# Antibody substitutions against a VOC family protein

A phenylalanine on a loop marks this site on the target, a VOC family protein. The site also takes in a methionine, an arginine and a tryptophan on strands.

Target sequence: MHFEIPAQDTTRAQKFYKDMFGWEFQPFEGPTEYNMARISESAGAAVFPSEPGAIRVVFDVDDINAGAAKLRDAGGEADDPQPVPSMGWFVTGKDTEGNSIGLWQNDSSAPGPS

Starting antibody Fv: VH: QVQLQESGPGLVKPSETLSLTCTVSGFSVSFIFLHWVRQAPGKGLEWLGVIYEHIPGSYNTPFTSRLTISVDTSKNQFSLKLSSVTAADTAVYYCARDENIPIDHWGQGTLVTVSS VL: EIVLTQSPDFQSVTPKEKVTITCRASQSVDDYLHWYQQKPDQSPKLLIKHASTLESGIPSRFSGSGSGTDFTLTINSLEAEDAATYYCQQTYTSRWTFGQGTKLEIK

Here is the predicted structure of the unmutated complex.
Amino acid sequence: MHFEIPAQDTTRAQKFYKDMFGWEFQPFEGPTEYNMARISESAGAAVFPSEPGAIRVVFDVDDINAGAAKLRDAGGEADDPQPVPSMGWFVTGKDTEGNSIGLWQNDSSAPGPS
Amino acid sequence: QVQLQESGPGLVKPSETLSLTCTVSGFSVSFIFLHWVRQAPGKGLEWLGVIYEHIPGSYNTPFTSRLTISVDTSKNQFSLKLSSVTAADTAVYYCARDENIPIDHWGQGTLVTVSS
Amino acid sequence: EIVLTQSPDFQSVTPKEKVTITCRASQSVDDYLHWYQQKPDQSPKLLIKHASTLESGIPSRFSGSGSGTDFTLTINSLEAEDAATYYCQQTYTSRWTFGQGTKLEIK
Repeated sequence: MHFEIPAQDTTRAQKFYKDMFGWEFQPFEGPTEYNMARISESAGAAVFPSEPGAIRVVFDVDDINAGAAKLRDAGGEADDPQPVPSMGWFVTGKDTEGNSIGLWQNDSSAPGPS
Repeated sequence: QVQLQESGPGLVKPSETLSLTCTVSGFSVSFIFLHWVRQAPGKGLEWLGVIYEHIPGSYNTPFTSRLTISVDTSKNQFSLKLSSVTAADTAVYYCARDENIPIDHWGQGTLVTVSS
Repeated sequence: EIVLTQSPDFQSVTPKEKVTITCRASQSVDDYLHWYQQKPDQSPKLLIKHASTLESGIPSRFSGSGSGTDFTLTINSLEAEDAATYYCQQTYTSRWTFGQGTKLEIK
């Protein structure tokens, strides 16, 4: 699973998580600033510039269409799956409490945007 | 035991695409930083880029237009594609693992020669 | 780009000697400076991470020190097997860079 952490000051936020938990951040080049940390063998975290808000949890699924359907059936909300070229598929959704969540399927054959 | 092994053609013609695969064992390619590094004959180490999960790869500045790193979780492999190669791209190419910054395990390396 | 400049480029050394290699960064990299050893015809091997932390399985004769811009790798009692090229590396920015290398040869 993956945690997306919004921060007004990404340097300050990264220092906080490093001081608290020993997370080491790798900045990634891209259209927006995105700083990645591996926090366990099954979890990662990202710190990125944004207005203060809730941390979003992104869950890995084996089948993105089945995951989206299950999320809706469980009382949540799920947008249509969107491809990330050569990487996989993501779904933006909400749980029953209105908290933002994400679903991710790894798929190296994922197409470009349609 | 953690192991990484590069594979691919040792000879590539100028202007073509260099393509390499790294096969790993003893760990999963998921939730881990995966790197490519190269070394021209008799020269130093040059970092090419990193990939992590679903995040688009982060590439060294000279390579941003030519380099793609990708992961195949079903085969437990990751790969490098470098387009429009020239003789300057002749090097030993290493794949590498990075559990918690920095790189902690390296492949054996594979020499790729760019020549007519 | 952060440039790492190592000194010396090359040194001929005698076993049992204390050897010091320096790495100077063009700007501060805090403690995000690491050291690798590359023996002839081999892959690099991590020696020291975060300026001074010895990687598991590395002999205690290796040590690292420094922060900011000036860093040192020390081999307290050189052994013949330490003949290799040594690289410093910074991970402070998204664009990782290595020093040019320091080659140690046995006299």

Every structure and binding outcome here is a computer prediction, and none is measured. Antibody residues carry HC (heavy chain) or LC (light chain) and are numbered sequentially along each chain; residues without a prefix are the target's. Each mutant is made from the incumbent, the best design so far.

## 1. HC V50->M and LC D31->K

HC V50 rests against F28, and LC D31 forms a salt bridge with K18. Predicted verdict on the pair: neutral, so the starting design stays.

The methionine keeps F28 and adds Q26, while the lysine finds no lasting partner. Either the salt bridge matters little or the changes offset each other.

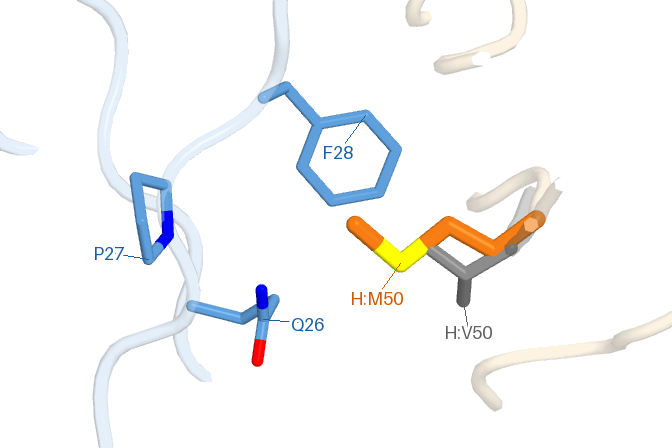
HC V50->M beside Q26, P27 and F28, with the old side chain gray, the new one orange and target residues blue. Only one of the repeated predictions is pictured each time, with dashes for its possible hydrogen bonds; a bond that most other predictions lack is treated as absent in the text.

## 2. HC E53->H and HC I101->E

HC E53 sits near the similarly charged D60, and HC I101, in CDR-H3, lies along E24, F25 and Q26. Per the model, the pair probably impairs recognition of the target.

No reliable pose emerges. Placing a carboxylate beside E24 may outweigh any relief near D60, but neither substitution is isolated.

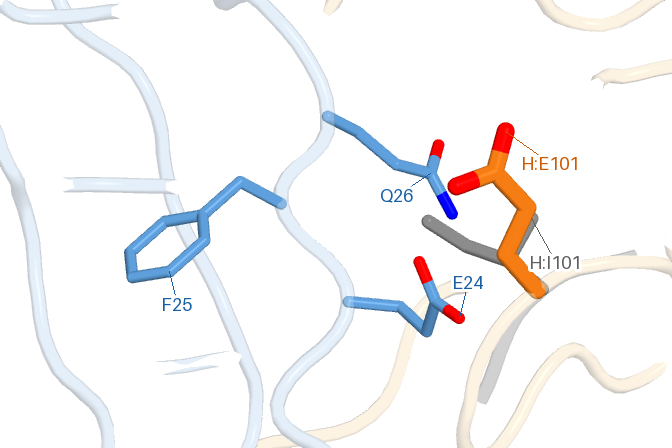
HC I101->E with E24, F25 and Q26.

## 3. HC Y52->F and LC T91->H

HC Y52, in CDR-H2, contacts F28 and M36, while LC T91 grazes Q26. With both substitutions, predicted binding improves, and this mutant becomes the incumbent.

HC F52 adds R38 and G44, whereas LC H91 only skims E24 through P27. Shedding the hydroxyl may let the ring settle against the strands, though the credit cannot be divided.

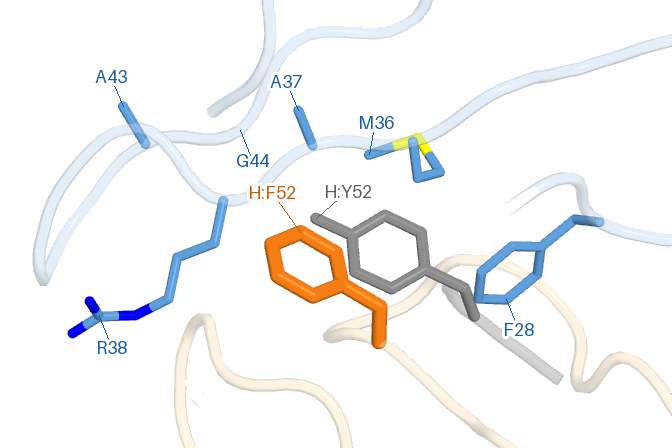
HC Y52->F among F28, M36, R38 and G44.

## 4. HC P56->Y and LC H50->N

HC P56 leans on M87, and LC H50 on E24. Mutant versus incumbent in predicted binding: advantage to the incumbent.

The tyrosine contacts F28 instead of M87, HC I55 loses F28, and the asparagine hardly reaches E24. A rearranged CDR-H2 or thinner light-chain packing could be responsible.

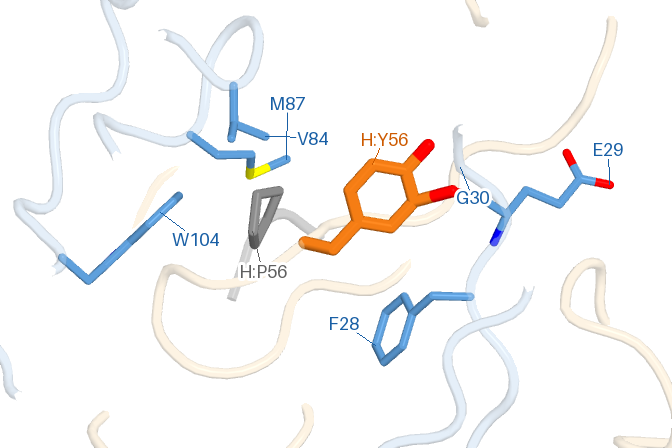
HC P56->Y with F28, V84 and M87.

## 5. HC F33->V

HC F33, in CDR-H1, nestles among Q26, F28, M36 and A37. Taken alone, this substitution is expected to leave binding far weaker than the incumbent's.

The model finds no convincing placement. Valine is hydrophobic too, but probably too short to span the target's loop and strand as the ring does.

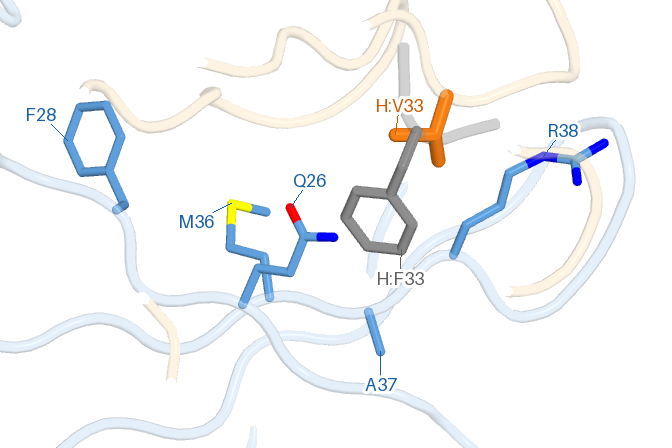
HC F33->V among Q26, F28, M36 and A37.

## 6. LC H91->N

LC H91, in CDR-L3, brushes E24 through P27. Computed verdict: neutral, and histidine stays.

Asparagine makes a hydrogen bond to Q26. The bond may merely repay the cost of taking both polar groups away from water.

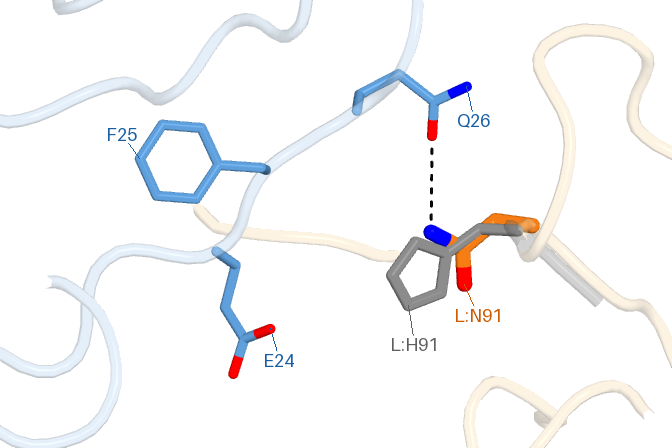
LC H91->N near E24, F25 and Q26.

## 7. HC I55->E

HC I55 lies against F28 and M36. Per the model, glutamate probably enhances recognition, and it is carried forward.

It keeps both contacts and adds Y34. Nearby, HC F52 gains A37, HC H54 gains a hydrogen bond to W104, and HC E53 is no longer close to D60. The benefit may come from a resettled CDR-H2 more than from the charge itself.

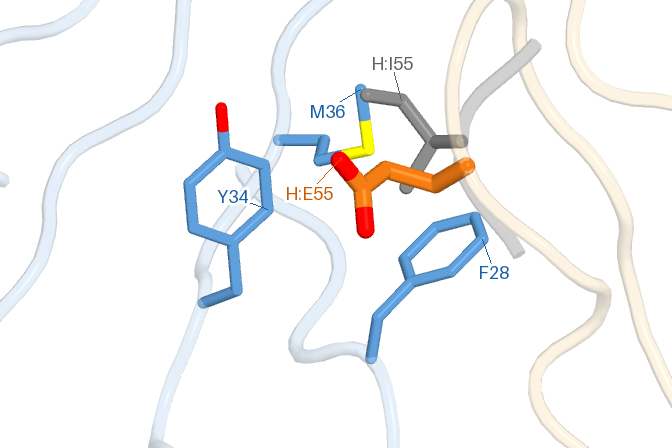
HC I55->E with F28, Y34 and M36, the old binder overlaid on the new pose.

## 8. HC H54->L

HC H54 presses against the target's H2 and W104 and hydrogen-bonds to D60 and W104. With leucine, modelled binding weakens sharply.

Leucine retains the packing and adds V58, but both hydrogen bonds vanish and HC E53 again approaches D60. In this version of the loop, the extra nonpolar contact apparently cannot cover those costs.

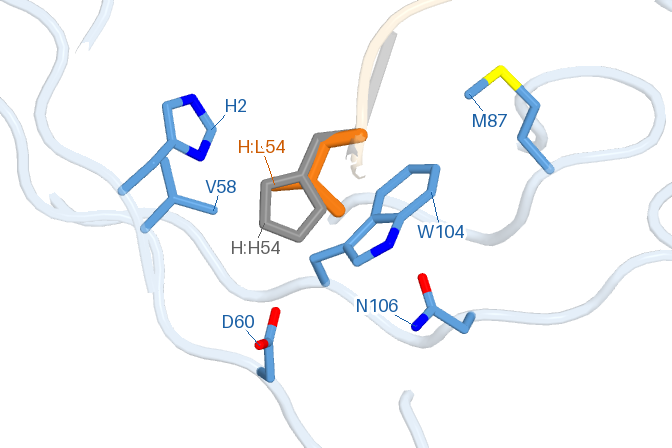
HC H54->L among the target's H2, V58, D60 and W104.

## 9. HC H54->F and LC T93->Y

HC H54 bonds to D60 and W104, while LC T93 lightly touches Q26 and P27. Mutant versus incumbent in computed binding: a large advantage to the incumbent.

There is no dependable pose to inspect. Phenylalanine cannot make histidine's hydrogen bonds, and either new ring might crowd the interface.

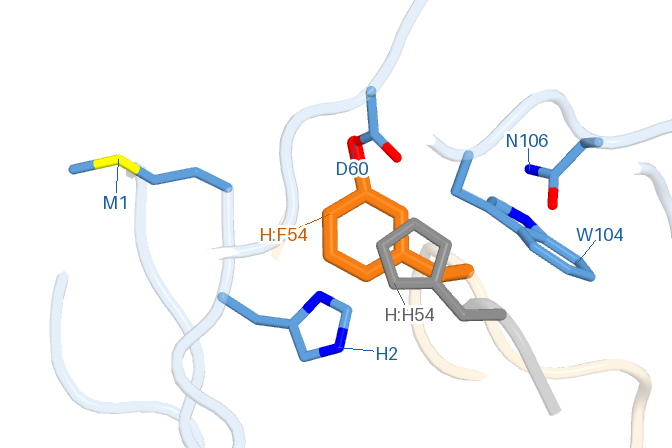
HC H54->F with the target's H2, D60 and W104.

## 10. HC F52->V and HC E99->Q

HC F52 covers F28, M36, A37, R38 and G44, and HC E99 also meets R38. On the prediction, this mutant may well bind far less tightly than the incumbent.

Its placement is uncertain. Two neighbours of R38 change at once, one losing a ring and the other a complementary charge, and either loss could matter.

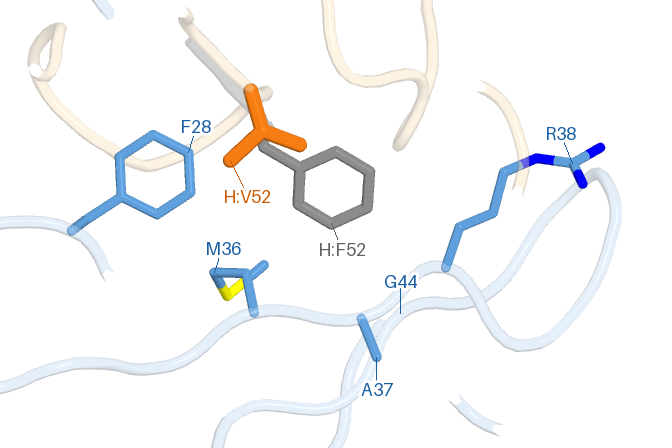
HC F52->V among F28, M36, R38 and G44.

## 11. HC F33->R and LC S94->I

HC F33 contacts Q26, F28, M36 and A37; LC S94 touches P27 and hydrogen-bonds to E29. Predicted verdict: a heavy loss.

No trustworthy complex results. Arginine would bring positive charge into a largely nonpolar patch beside R38, and isoleucine lacks serine's hydroxyl. Both are plausible causes.

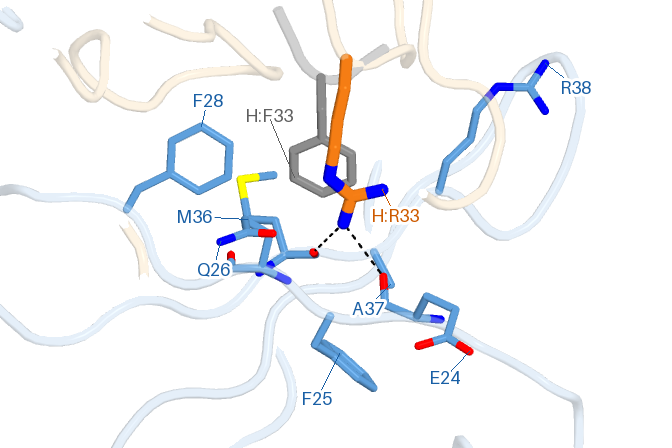
HC F33->R with Q26, F28, M36 and R38.

## 12. HC H54->L and HC E55->K

HC H54 engages the target's H2, D60 and W104, and HC E55 lies on F28, Y34 and M36. Per the model, the pair probably enhances recognition greatly, and it becomes the incumbent.

Leucine now sits against H2, F90 and W104, lysine keeps only Y34, and HC E53 gains a hydrogen bond to H2. Only the lysine separates this mutant from mutant 8, so it rescues the leucine design, perhaps by letting the loop shift toward F90. Whether lysine helps without leucine is untested.

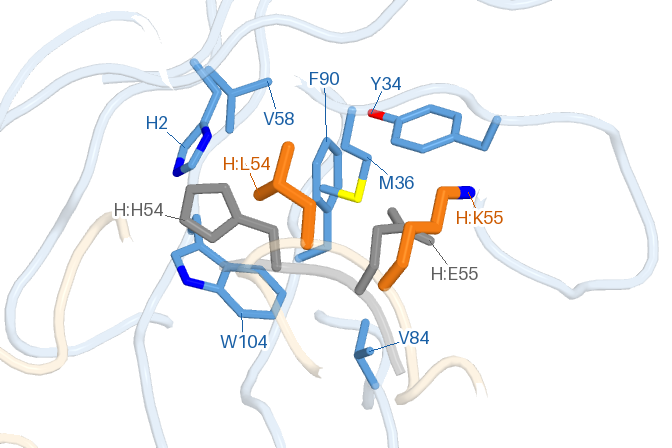
HC H54->L and HC E55->K with the target's H2, Y34, F90 and W104.

## 13. HC I51->L and HC F52->Y

HC I51 touches M87, and HC F52 touches F28, M36, R38 and G44. Against the incumbent in predicted binding, the mutant trails by a wide margin.

Leucine keeps M87, but tyrosine gives up R38 and G44, and HC E53 loses its bond to H2 and its packing against W104. This mirrors mutant 3 and points toward the hydroxyl, without clearing the leucine.

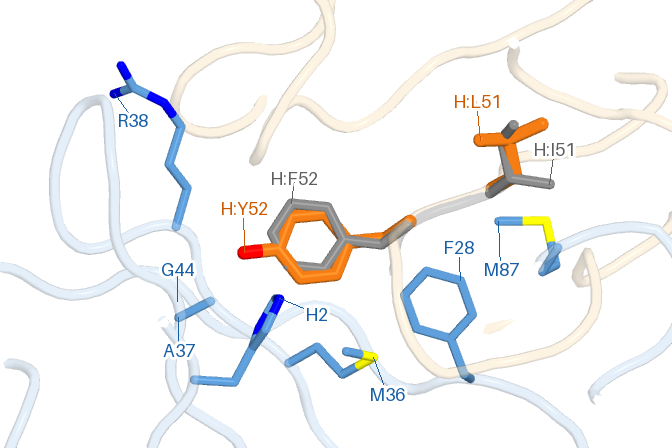
HC I51->L and HC F52->Y with F28, M36, R38, G44 and M87.

## 14. HC K55->Y and HC N100->D

HC K55 rests on Y34, while HC N100 grazes E24 and R38. Mutant versus incumbent in modelled binding: a large advantage to the incumbent.

Tyrosine adds F28 and M36, yet HC E53 again loses its H2 bond and W104 contact, and HC F33 loses R38. The ring may displace CDR-H2, or the aspartate may be repelled by E24.

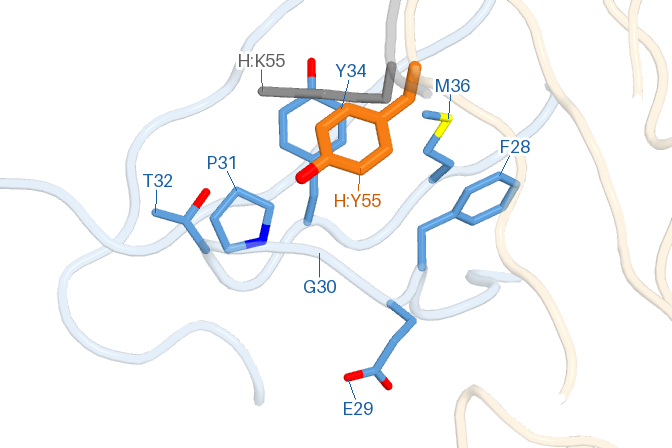
HC K55->Y beside F28, Y34 and M36.

## 15. HC F33->W

HC F33 now touches Q26, F28, M36, A37 and R38. Taken alone, the tryptophan mutant is predicted to bind far less tightly than the incumbent.

The model settles on no clear pose. Since valine also fares badly, the space seems closely matched to phenylalanine.

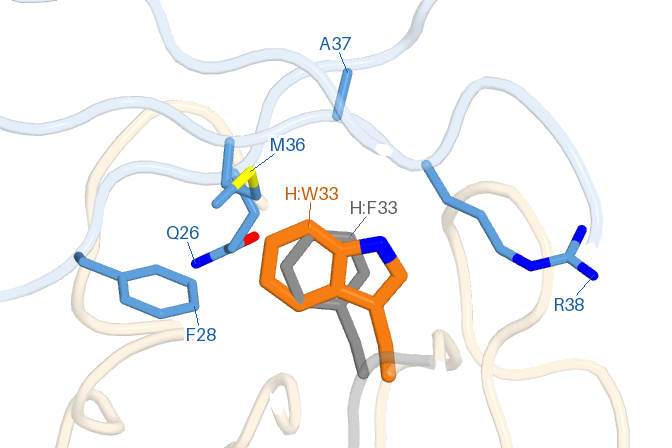
HC F33->W among Q26, F28, M36 and R38.

## The final design and what the predictions favor

Mutant 12 is the overall best, with far better predicted binding than the start. Its net substitutions are HC Y52->F, HC H54->L, HC I55->K and LC T91->H.

Final sequences: VH: QVQLQESGPGLVKPSETLSLTCTVSGFSVSFIFLHWVRQAPGKGLEWLGVIFELKPGSYNTPFTSRLTISVDTSKNQFSLKLSSVTAADTAVYYCARDENIPIDHWGQGTLVTVSS VL: EIVLTQSPDFQSVTPKEKVTITCRASQSVDDYLHWYQQKPDQSPKLLIKHASTLESGIPSRFSGSGSGTDFTLTINSLEAEDAATYYCQQHYTSRWTFGQGTKLEIK

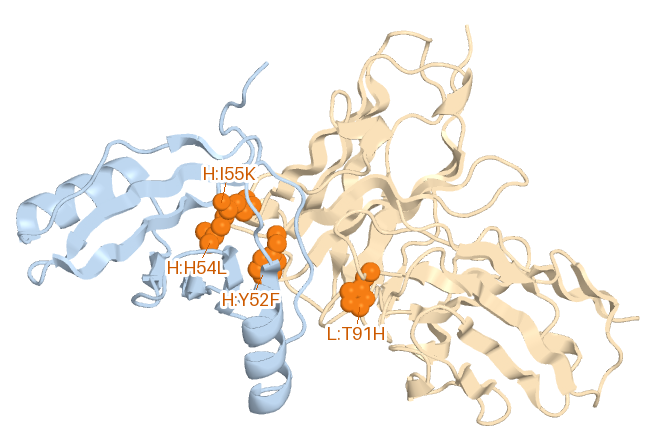
The whole final complex, target pale blue and binder pale orange, with side chains that differ from the start as orange spheres.

The predictions favor phenylalanines at HC 33 and HC 52, both set against F28, M36 and R38. Around them, HC F31 covers the target's N-terminus, HC E99 pairs with R38, HC I101 lines E24 through Q26, and LC S94 bonds to E29, though none is tested alone. LC 91 accepts histidine or asparagine.

HC 54 and HC 55 are best chosen together: leucine against F90 and W104 is favored with lysine next door, but disfavored with glutamate.

The predictions argue against resizing HC 33. Less directly, from paired substitutions, they discourage arginine there, valine or tyrosine at HC 52, aromatic replacements at HC 54 through HC 56, and new acids near E24. Extra contacts at one position are a poor guide when its neighbours lose theirs.